Q: What is the starting design, and how does it sit on its target?

A: It is a nanobody against a B12-binding N-terminal domain-containing protein from Alkalibaculum, possibly just one domain of that protein. All structures and binding effects here are predictions from computer-built interfaces, not measurements.

Target: MIDYEGFSKALGKLHEEEALRLAHEFINSDPNEEEEKLFMKAAQNGIDTVAEQFEMRKYSVGELIYAKEILSQIMDMILPKMHAVES

Starting nanobody: QVQLQESGGGLVQPGGSLRLSCAASGSTAPRELWGWYRQAPGKQREPVAISESDTEIYYAEPVKGRFTISRDNAQNKVYLQMNSLKPEDTAVYYCWLDYLSHVGASWGQGTQVTVSS

Modelled complex:
């Protein structure tokens, strides 16, 4: 079972190693298109948490950049292996 | 989608100055993160200076005190003033724009800065 909530939380908390580990497990499970959509929603939920923490002044612009860099690494890992989907 | 166009790169001697400019066009949204990354030959691209609106600014440690990011919201431009340039500042400089709750970013084509005798 793909741990969508765990991934969202790891990304929102800037837990780089855990977020990368969960993304790796996701893509190596040979996910179907529905699982891919759910993982992308989890990524969006994680980044929304980072944005909320920035707005509440709990994160600085440096933490925003770090979150975006973690997300970029994850997208580089998974997008080449995902199915072609409509946007 | 936002289109980004950089200018102002070139060749300069150590200790010199350059001012980079980046113009944005196309659809935009509020609460952008806007600024500059750079990539030296054989290295990974790294953030240099990034502002959220005009109130909070990130500078990479090697450029603090030497580089200044600023905005002209009327012309929809961001600038990077680079002073006291060093050979290790040699890189392609990329304009970069993203939003707080956005998954993907926009990148310019890059402008070469070369600091050399």
């Amino acid at each position: 079972m793909i741990d969508y909530e765990g991934f969202s939380k790891a990304l929102g908390k800037l837990h780089e190693e855990e977020a990368l580990r969960l993304a790796h497990e996701f893509i190596n499970s040979d996910p179907n298109e529905e699982e891919e959509k759910l993982f992308m929603k989890a990524a969006q939920n994680g980044i929304d948490t980072v944005a909320e923490q920035f707005e509440m002044r709990k994160y600085s612009v440096g933490e925003l950049i770090y979150a975006k860099e973690i997300l970029s690494q994850i997208m580089d890992m998974i997008l080449p292996k995902m199915h072609a989907v409509e946007s | 989608q936002v289109q980004l166009q950089e200018s102002g790169g070139g060749l300069v001697q150590p200790g010199g100055s350059l001012r980079l400019s980046c113009a944005a066009s196309g659809s935009t949204a509020p609460r952008e993160l806007w600024g500059w990354y750079r990539q030296a030959p054989g290295k990974q691209r790294e953030p240099v200076a990034i502002s959220e609106s005009d109130t909070e600014i990130y500078y990479a440690e090697p450029v603090k005190g030497r580089f200044t990011i600023s905005r002209d919201n009327a012309q929809n431009k961001v600038y990077l003033q680079m002073n006291s340039l060093k050979p290790e500042d040699t890189a392609v400089y990329y304009c970069w724009l993203d939003y707080l709750s956005h998954v993907g970013a926009s990148w310019g084509q890059g402008t070469q800065v070369t600091v050399s005798s």

Numbering is sequential along each chain, without an antibody scheme. The nanobody lies against a helical surface. Its CDR2 and framework Pro47 cover the target's Phe54, Val61 and Ile65, while CDR3 reaches the target's Gln44, Ala51, Leu64, Lys68 and Leu71. Salt bridges join binder Arg31, Glu56 and Asp98 to target Glu55, Arg57 and Lys68, respectively.

Q: The first round is Val103Leu in CDR3, where valine touches the target's Gln44 and Leu71. What happens?

A: The variant is a better predicted binder and becomes the best design so far. Leucine keeps those contacts and adds the target's Ala43 and Ile47, so its extra length probably fills a hydrophobic hollow more fully.

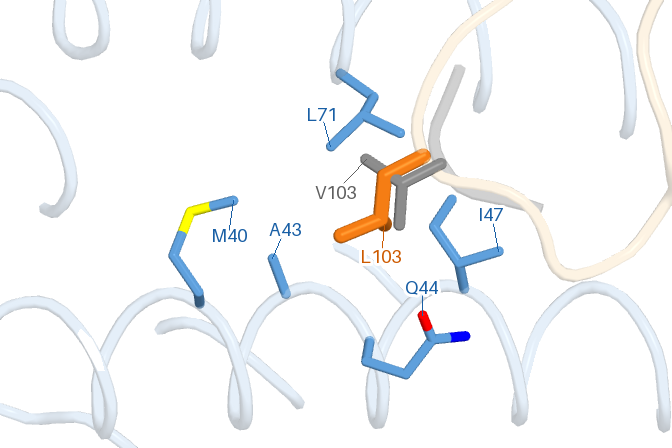
Val103Leu beside target Met40, Ala43, Gln44, Ile47 and Leu71, with the old side chain gray, the new one orange and target residues blue. Dashes in these pictures mark polar contacts in a single prediction; the discussion ignores those that don't recur across predictions.

Q: In CDR2, Tyr58 lies against the target's Val61, Gly62 and Ile65. What does Tyr58Thr do?

A: It is expected to make a far weaker binder than the best design so far, and no reliable binding position emerges. Threonine is probably too short to cover the patch beneath the ring.

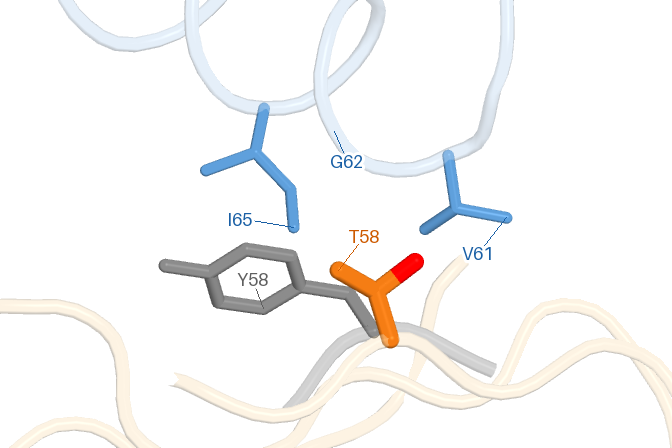
Tyr58Thr, with the variant laid onto the earlier design's pose, near target Val61, Gly62 and Ile65.

Q: The binder's Glu52, also in CDR2, rests on target Phe54. How about Glu52Ile?

A: Predicted binding is about the same, so glutamate stays. Isoleucine also touches Phe54, suggesting that this contact needs no charge. Elsewhere, binder Leu33 and Leu100 gain contacts, while Leu100 loses a backbone hydrogen bond to target Lys68.

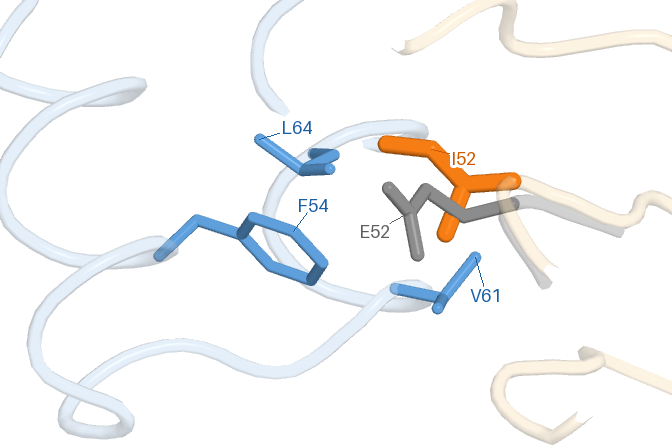
Glu52Ile with target Phe54, Val61 and Leu64.

Q: Ile50 in CDR2 meets the target's Ile65. What comes of Ile50Leu?

A: A much poorer predicted binder, which cannot be placed on the target with confidence. The two side chains are equally large and similarly oily, so the position of the branch may matter to the fit.

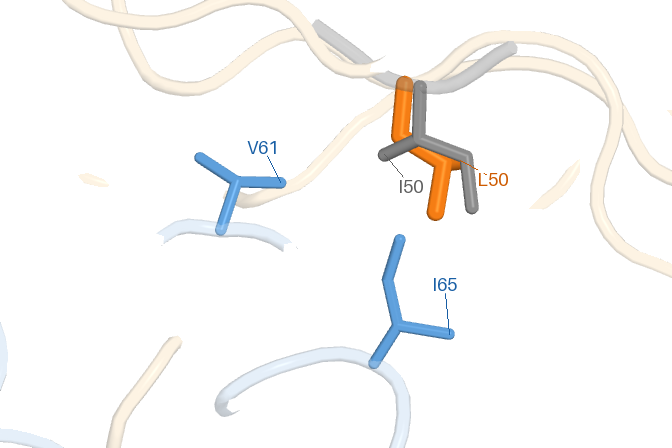
Ile50Leu with target Val61 and Ile65.

Q: Next come Glu52Ser and Tyr99Pro together. Binder Glu52 touches target Phe54, and the backbone of Tyr99 in CDR3 hydrogen-bonds to target Lys68. How does the pair fare?

A: This design is expected to be a weaker binder and is dropped. Serine still touches Phe54, but proline makes no lasting contact. Binder Leu100 loses its hold on Phe54 and Lys68, and Ser101 its hydrogen bond to target Asp48. Proline may distort the loop, though neither substitution is tested alone.

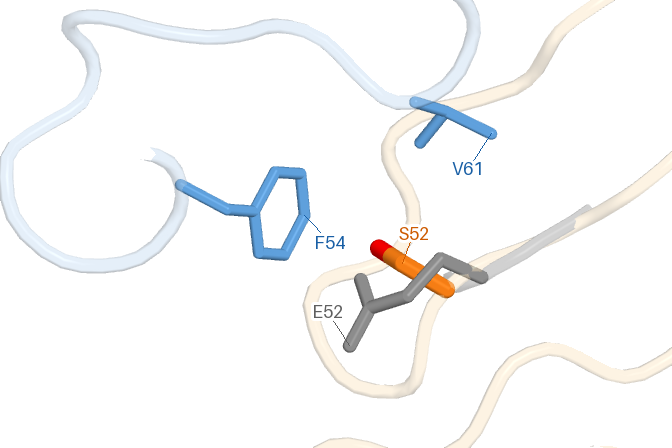
Glu52Ser with target Phe54 and Val61.

Q: What about His102Gly with Gly104Phe in CDR3? His102 bonds to target Lys68 through its backbone, and Gly104 has no consistent contact.

A: The result is a far better predicted binder, and both substitutions enter the best design so far. Gly102 keeps the backbone bond, and Phe104 reaches the target's Met40, Met75 and Leu79, although binder Tyr58 and Leu103 each give up some contact. Burying that hydrophobic patch plausibly helps, and glycine may let the loop adjust, but their shares cannot be separated.

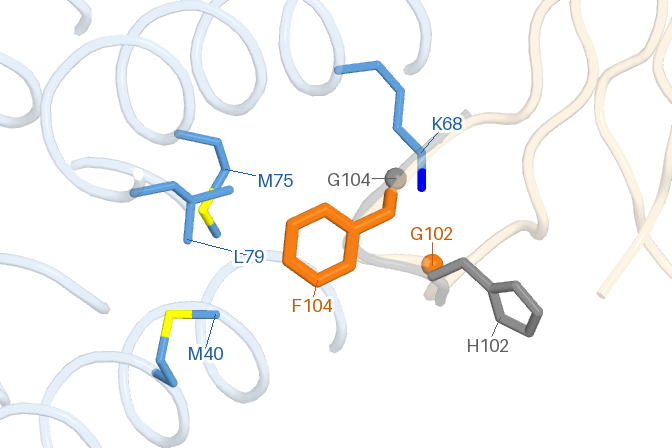
His102Gly and Gly104Phe with target Met40, Lys68, Met75 and Leu79.

Q: Leu103 now touches the target's Ala43, Gln44 and Leu71. What follows from Leu103Phe?

A: Expect a weaker binder, so leucine remains. The ring adds target Met40 and Met75, but binder Phe104 loses Met40. The neighboring rings may compete for the same space.

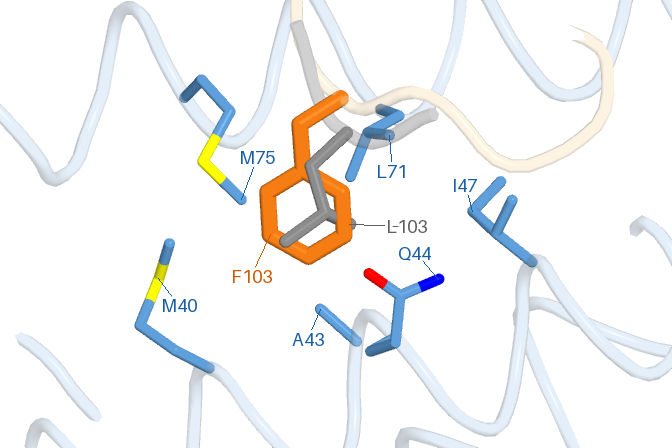
Leu103Phe with target Met40, Ala43, Gln44, Ile47, Leu71 and Met75.

Q: Arg31 in CDR1 pairs with target Glu55, and Gly102 has its backbone bond to target Lys68. What do Arg31His and Gly102Ser do together?

A: They leave predicted binding essentially unchanged and are not kept. His31 loses the salt bridge, while Ser102 preserves the backbone bond. Unless the effects cancel, neither that bridge nor glycine itself seems essential.

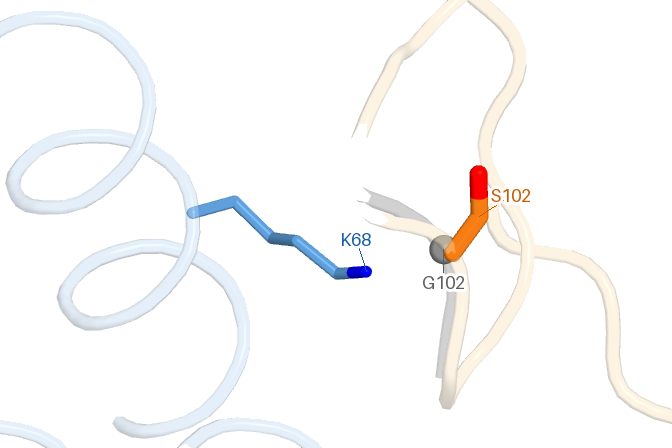
Gly102Ser with target Lys68.

Q: Leu100 in CDR3 touches target Phe54 and bonds to target Lys68 through its backbone. And Leu100Ile?

A: It is neither a better nor a poorer predicted binder, and leucine is retained. Isoleucine keeps both interactions and adds the target's Ala51 and Leu64, while binder Ser101 loses its bond to target Asp48. Either branched hydrophobic side chain appears to serve.

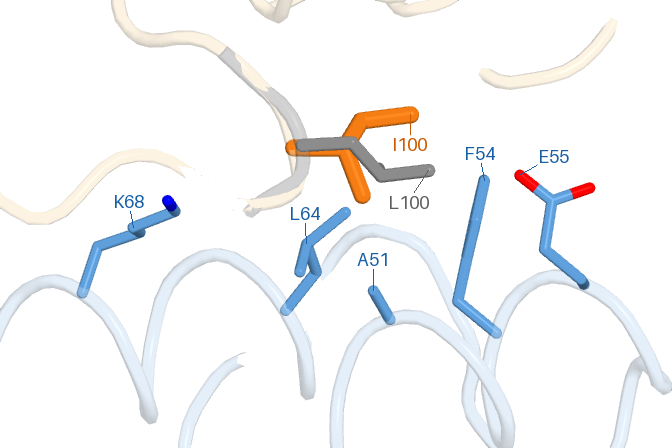
Leu100Ile with target Ala51, Phe54, Glu55, Leu64 and Lys68.

Q: The next round combines Leu100Asn and Gly102Asp. Both old residues make backbone bonds to target Lys68, and leucine also touches target Phe54. What is the outcome?

A: A poorer predicted binder. The backbone bonds survive, but Asn100 does not reach Phe54, and binder Trp96 and Ser101 lose contacts with target Lys68 and Asp48, respectively. A polar amide probably suits this oily spot badly, though the aspartate could also contribute.

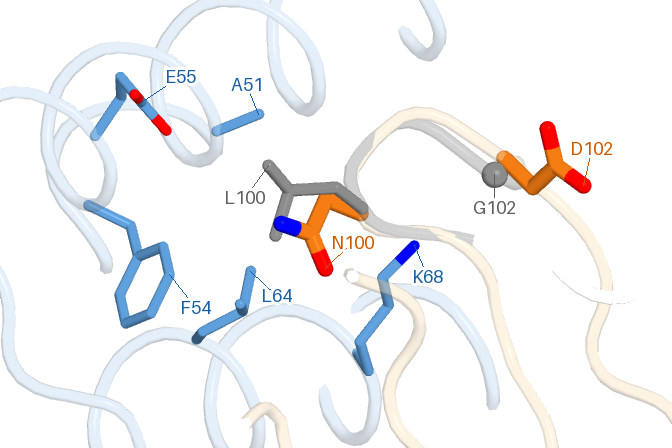
Leu100Asn and Gly102Asp with target Ala51, Phe54, Glu55, Leu64 and Lys68.

Q: Glu56 in CDR2 now touches the target's Phe54 and Val61, and hydrogen-bonds to the Val61 backbone. How does Glu56Leu compare?

A: It is expected to be a much weaker binder, with no dependable placement on the target. Leucine's side chain cannot form a hydrogen bond, so a polar anchor may be lost.

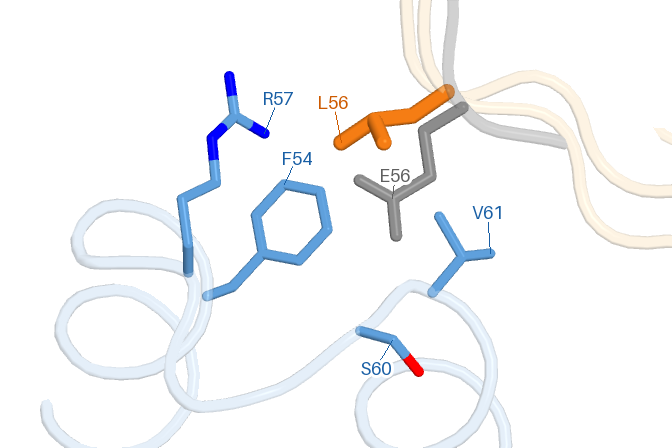
Glu56Leu with target Phe54, Arg57, Ser60 and Val61.

Q: Asp98 in CDR3 lies against target Lys68 and forms a salt bridge with it. What about Asp98Tyr?

A: That gives a far poorer predicted binder. Tyrosine still touches the lysine, but the bridge is gone, as are the contacts of binder Ser101 with target Asp48 and binder Phe104 with target Met40. A lysine surrounded by CDR3 probably needs a negative partner.

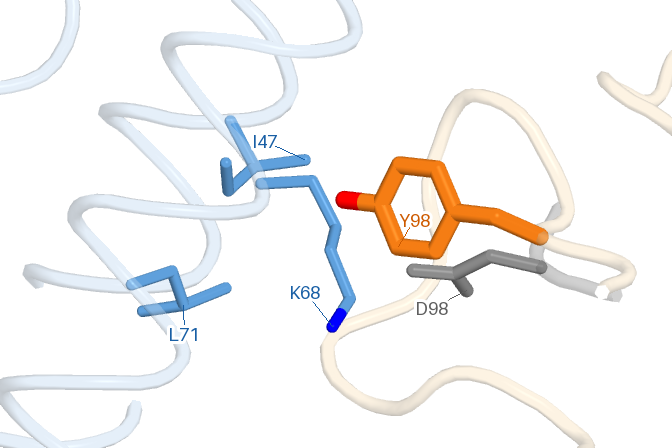
Asp98Tyr with target Ile47, Lys68 and Leu71.

Q: Back at binder Ile50, against target Ile65, what does Ile50Arg give?

A: The expectation is a far weaker binder, and no convincing complex forms in the model. A long, charged side chain is probably ill suited to this hydrophobic contact.

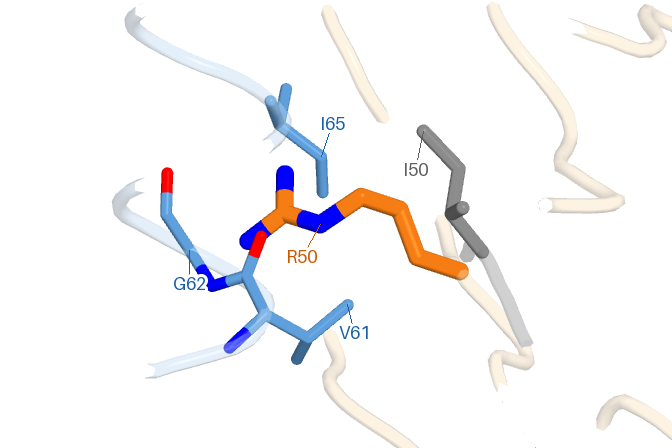
Ile50Arg, with the variant laid onto the earlier design's pose, near target Val61, Gly62 and Ile65.

Q: And Ile50Met, at that same contact with target Ile65?

A: It is a much poorer predicted binder too. Methionine makes no steady contact, and binder Phe104 loses target Met40. Together with leucine and arginine, this suggests that the site needs isoleucine's compact shape, branched close to the backbone, as well as its hydrophobicity.

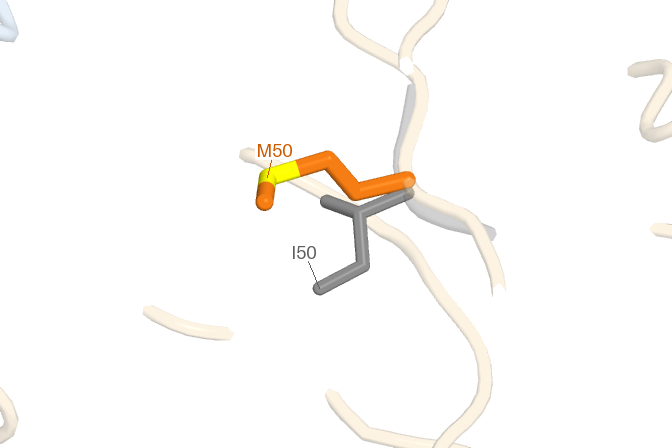
Ile50Met, with the old binder laid onto the new pose and no target residue near enough to draw.

Q: What happens with Leu103His, where leucine touches the target's Ala43, Gln44 and Leu71?

A: The variant is expected to be a far weaker binder. Histidine only grazes the target's Gln44 and Lys68, and binder Leu100 and Ser101 lose their hydrogen bonds to Lys68 and Asp48. A polar ring seems to fit this hollow even less well than phenylalanine.

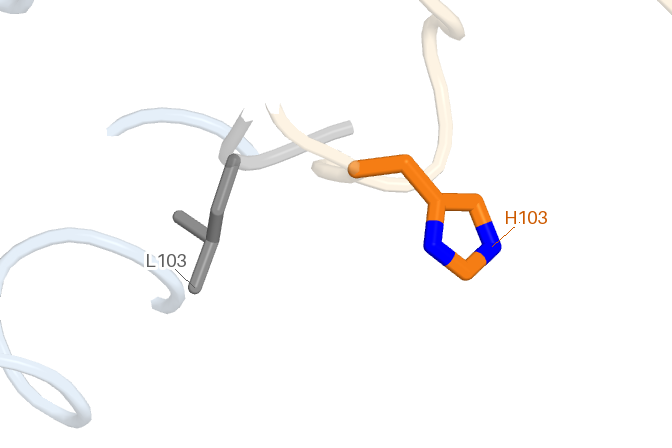
Leu103His, with the old binder laid onto the new pose and no target residue near enough to draw.

Q: Ser101 in CDR3 hydrogen-bonds to target Asp48 and, through its backbone, to target Gln44. What does Ser101Tyr do?

A: It yields a better predicted binder and is carried forward. Tyrosine keeps the backbone bond, lies across the target's Asp48 and Ala51, and hydrogen-bonds to target Glu55. Binder Leu103 also regains target Ile47. The ring probably helps by covering more helix while its hydroxyl reaches a new partner.

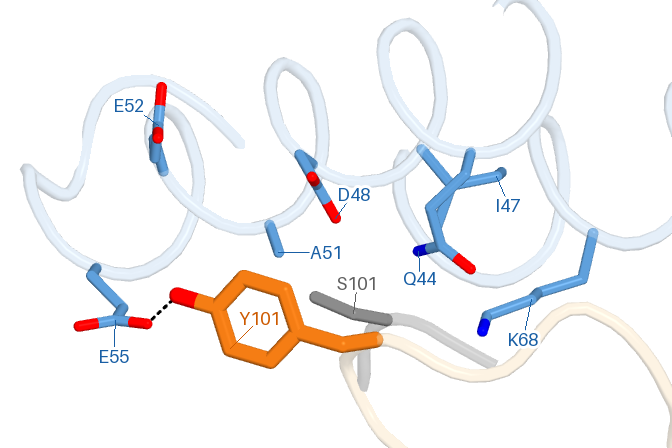
Ser101Tyr with target Gln44, Ile47, Asp48, Ala51, Glu52, Glu55 and Lys68.

Q: Which design is best overall?

A: The one carrying Ser101Tyr, His102Gly, Val103Leu and Gly104Phe, all in CDR3. It is expected to be a far stronger binder than the start, and its interface is modelled with confidence.

Final nanobody: QVQLQESGGGLVQPGGSLRLSCAASGSTAPRELWGWYRQAPGKQREPVAISESDTEIYYAEPVKGRFTISRDNAQNKVYLQMNSLKPEDTAVYYCWLDYLYGLFASWGQGTQVTVSS

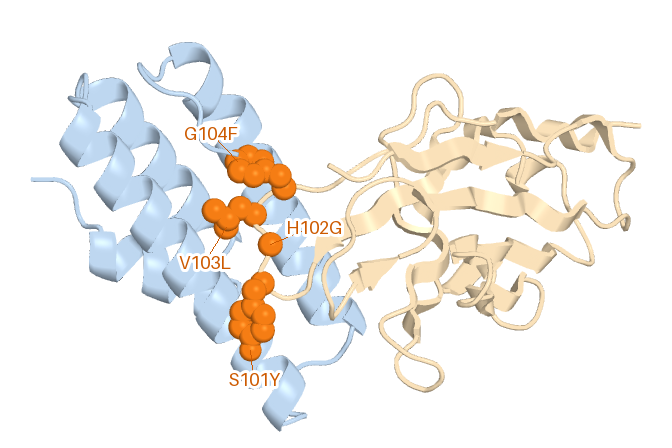
The whole final complex, with the target pale blue, the binder pale orange and side chains that differ from the start as orange spheres.

Q: What does this target want from a binder?

A: The predictions favor a CDR3 that covers the hydrophobic face of the helices. That means binder Leu103 against target Ile47 and Leu71, leucine or isoleucine at 100 near target Phe54 and Leu64, and Phe104, introduced alongside Gly102, over target Met40, Met75 and Leu79. Binder Tyr101 adds coverage and a hydrogen bond to target Glu55. Target Lys68 is best met by Asp98 and the backbone of binder residues 99, 100 and 102.

In CDR2, they favor Ile50 and Tyr58 over target Ile65, and glutamate at 56, although the best design shows only its contact with target Phe54. Binder position 52 appears more tolerant, as may 31 and 102.

The substitutions to avoid are leucine, methionine or arginine at 50, leucine at 56, threonine at 58, tyrosine at 98, and phenylalanine or histidine at 103. Proline at 99 and asparagine at 100 are suspect too, though each appears only in a pair.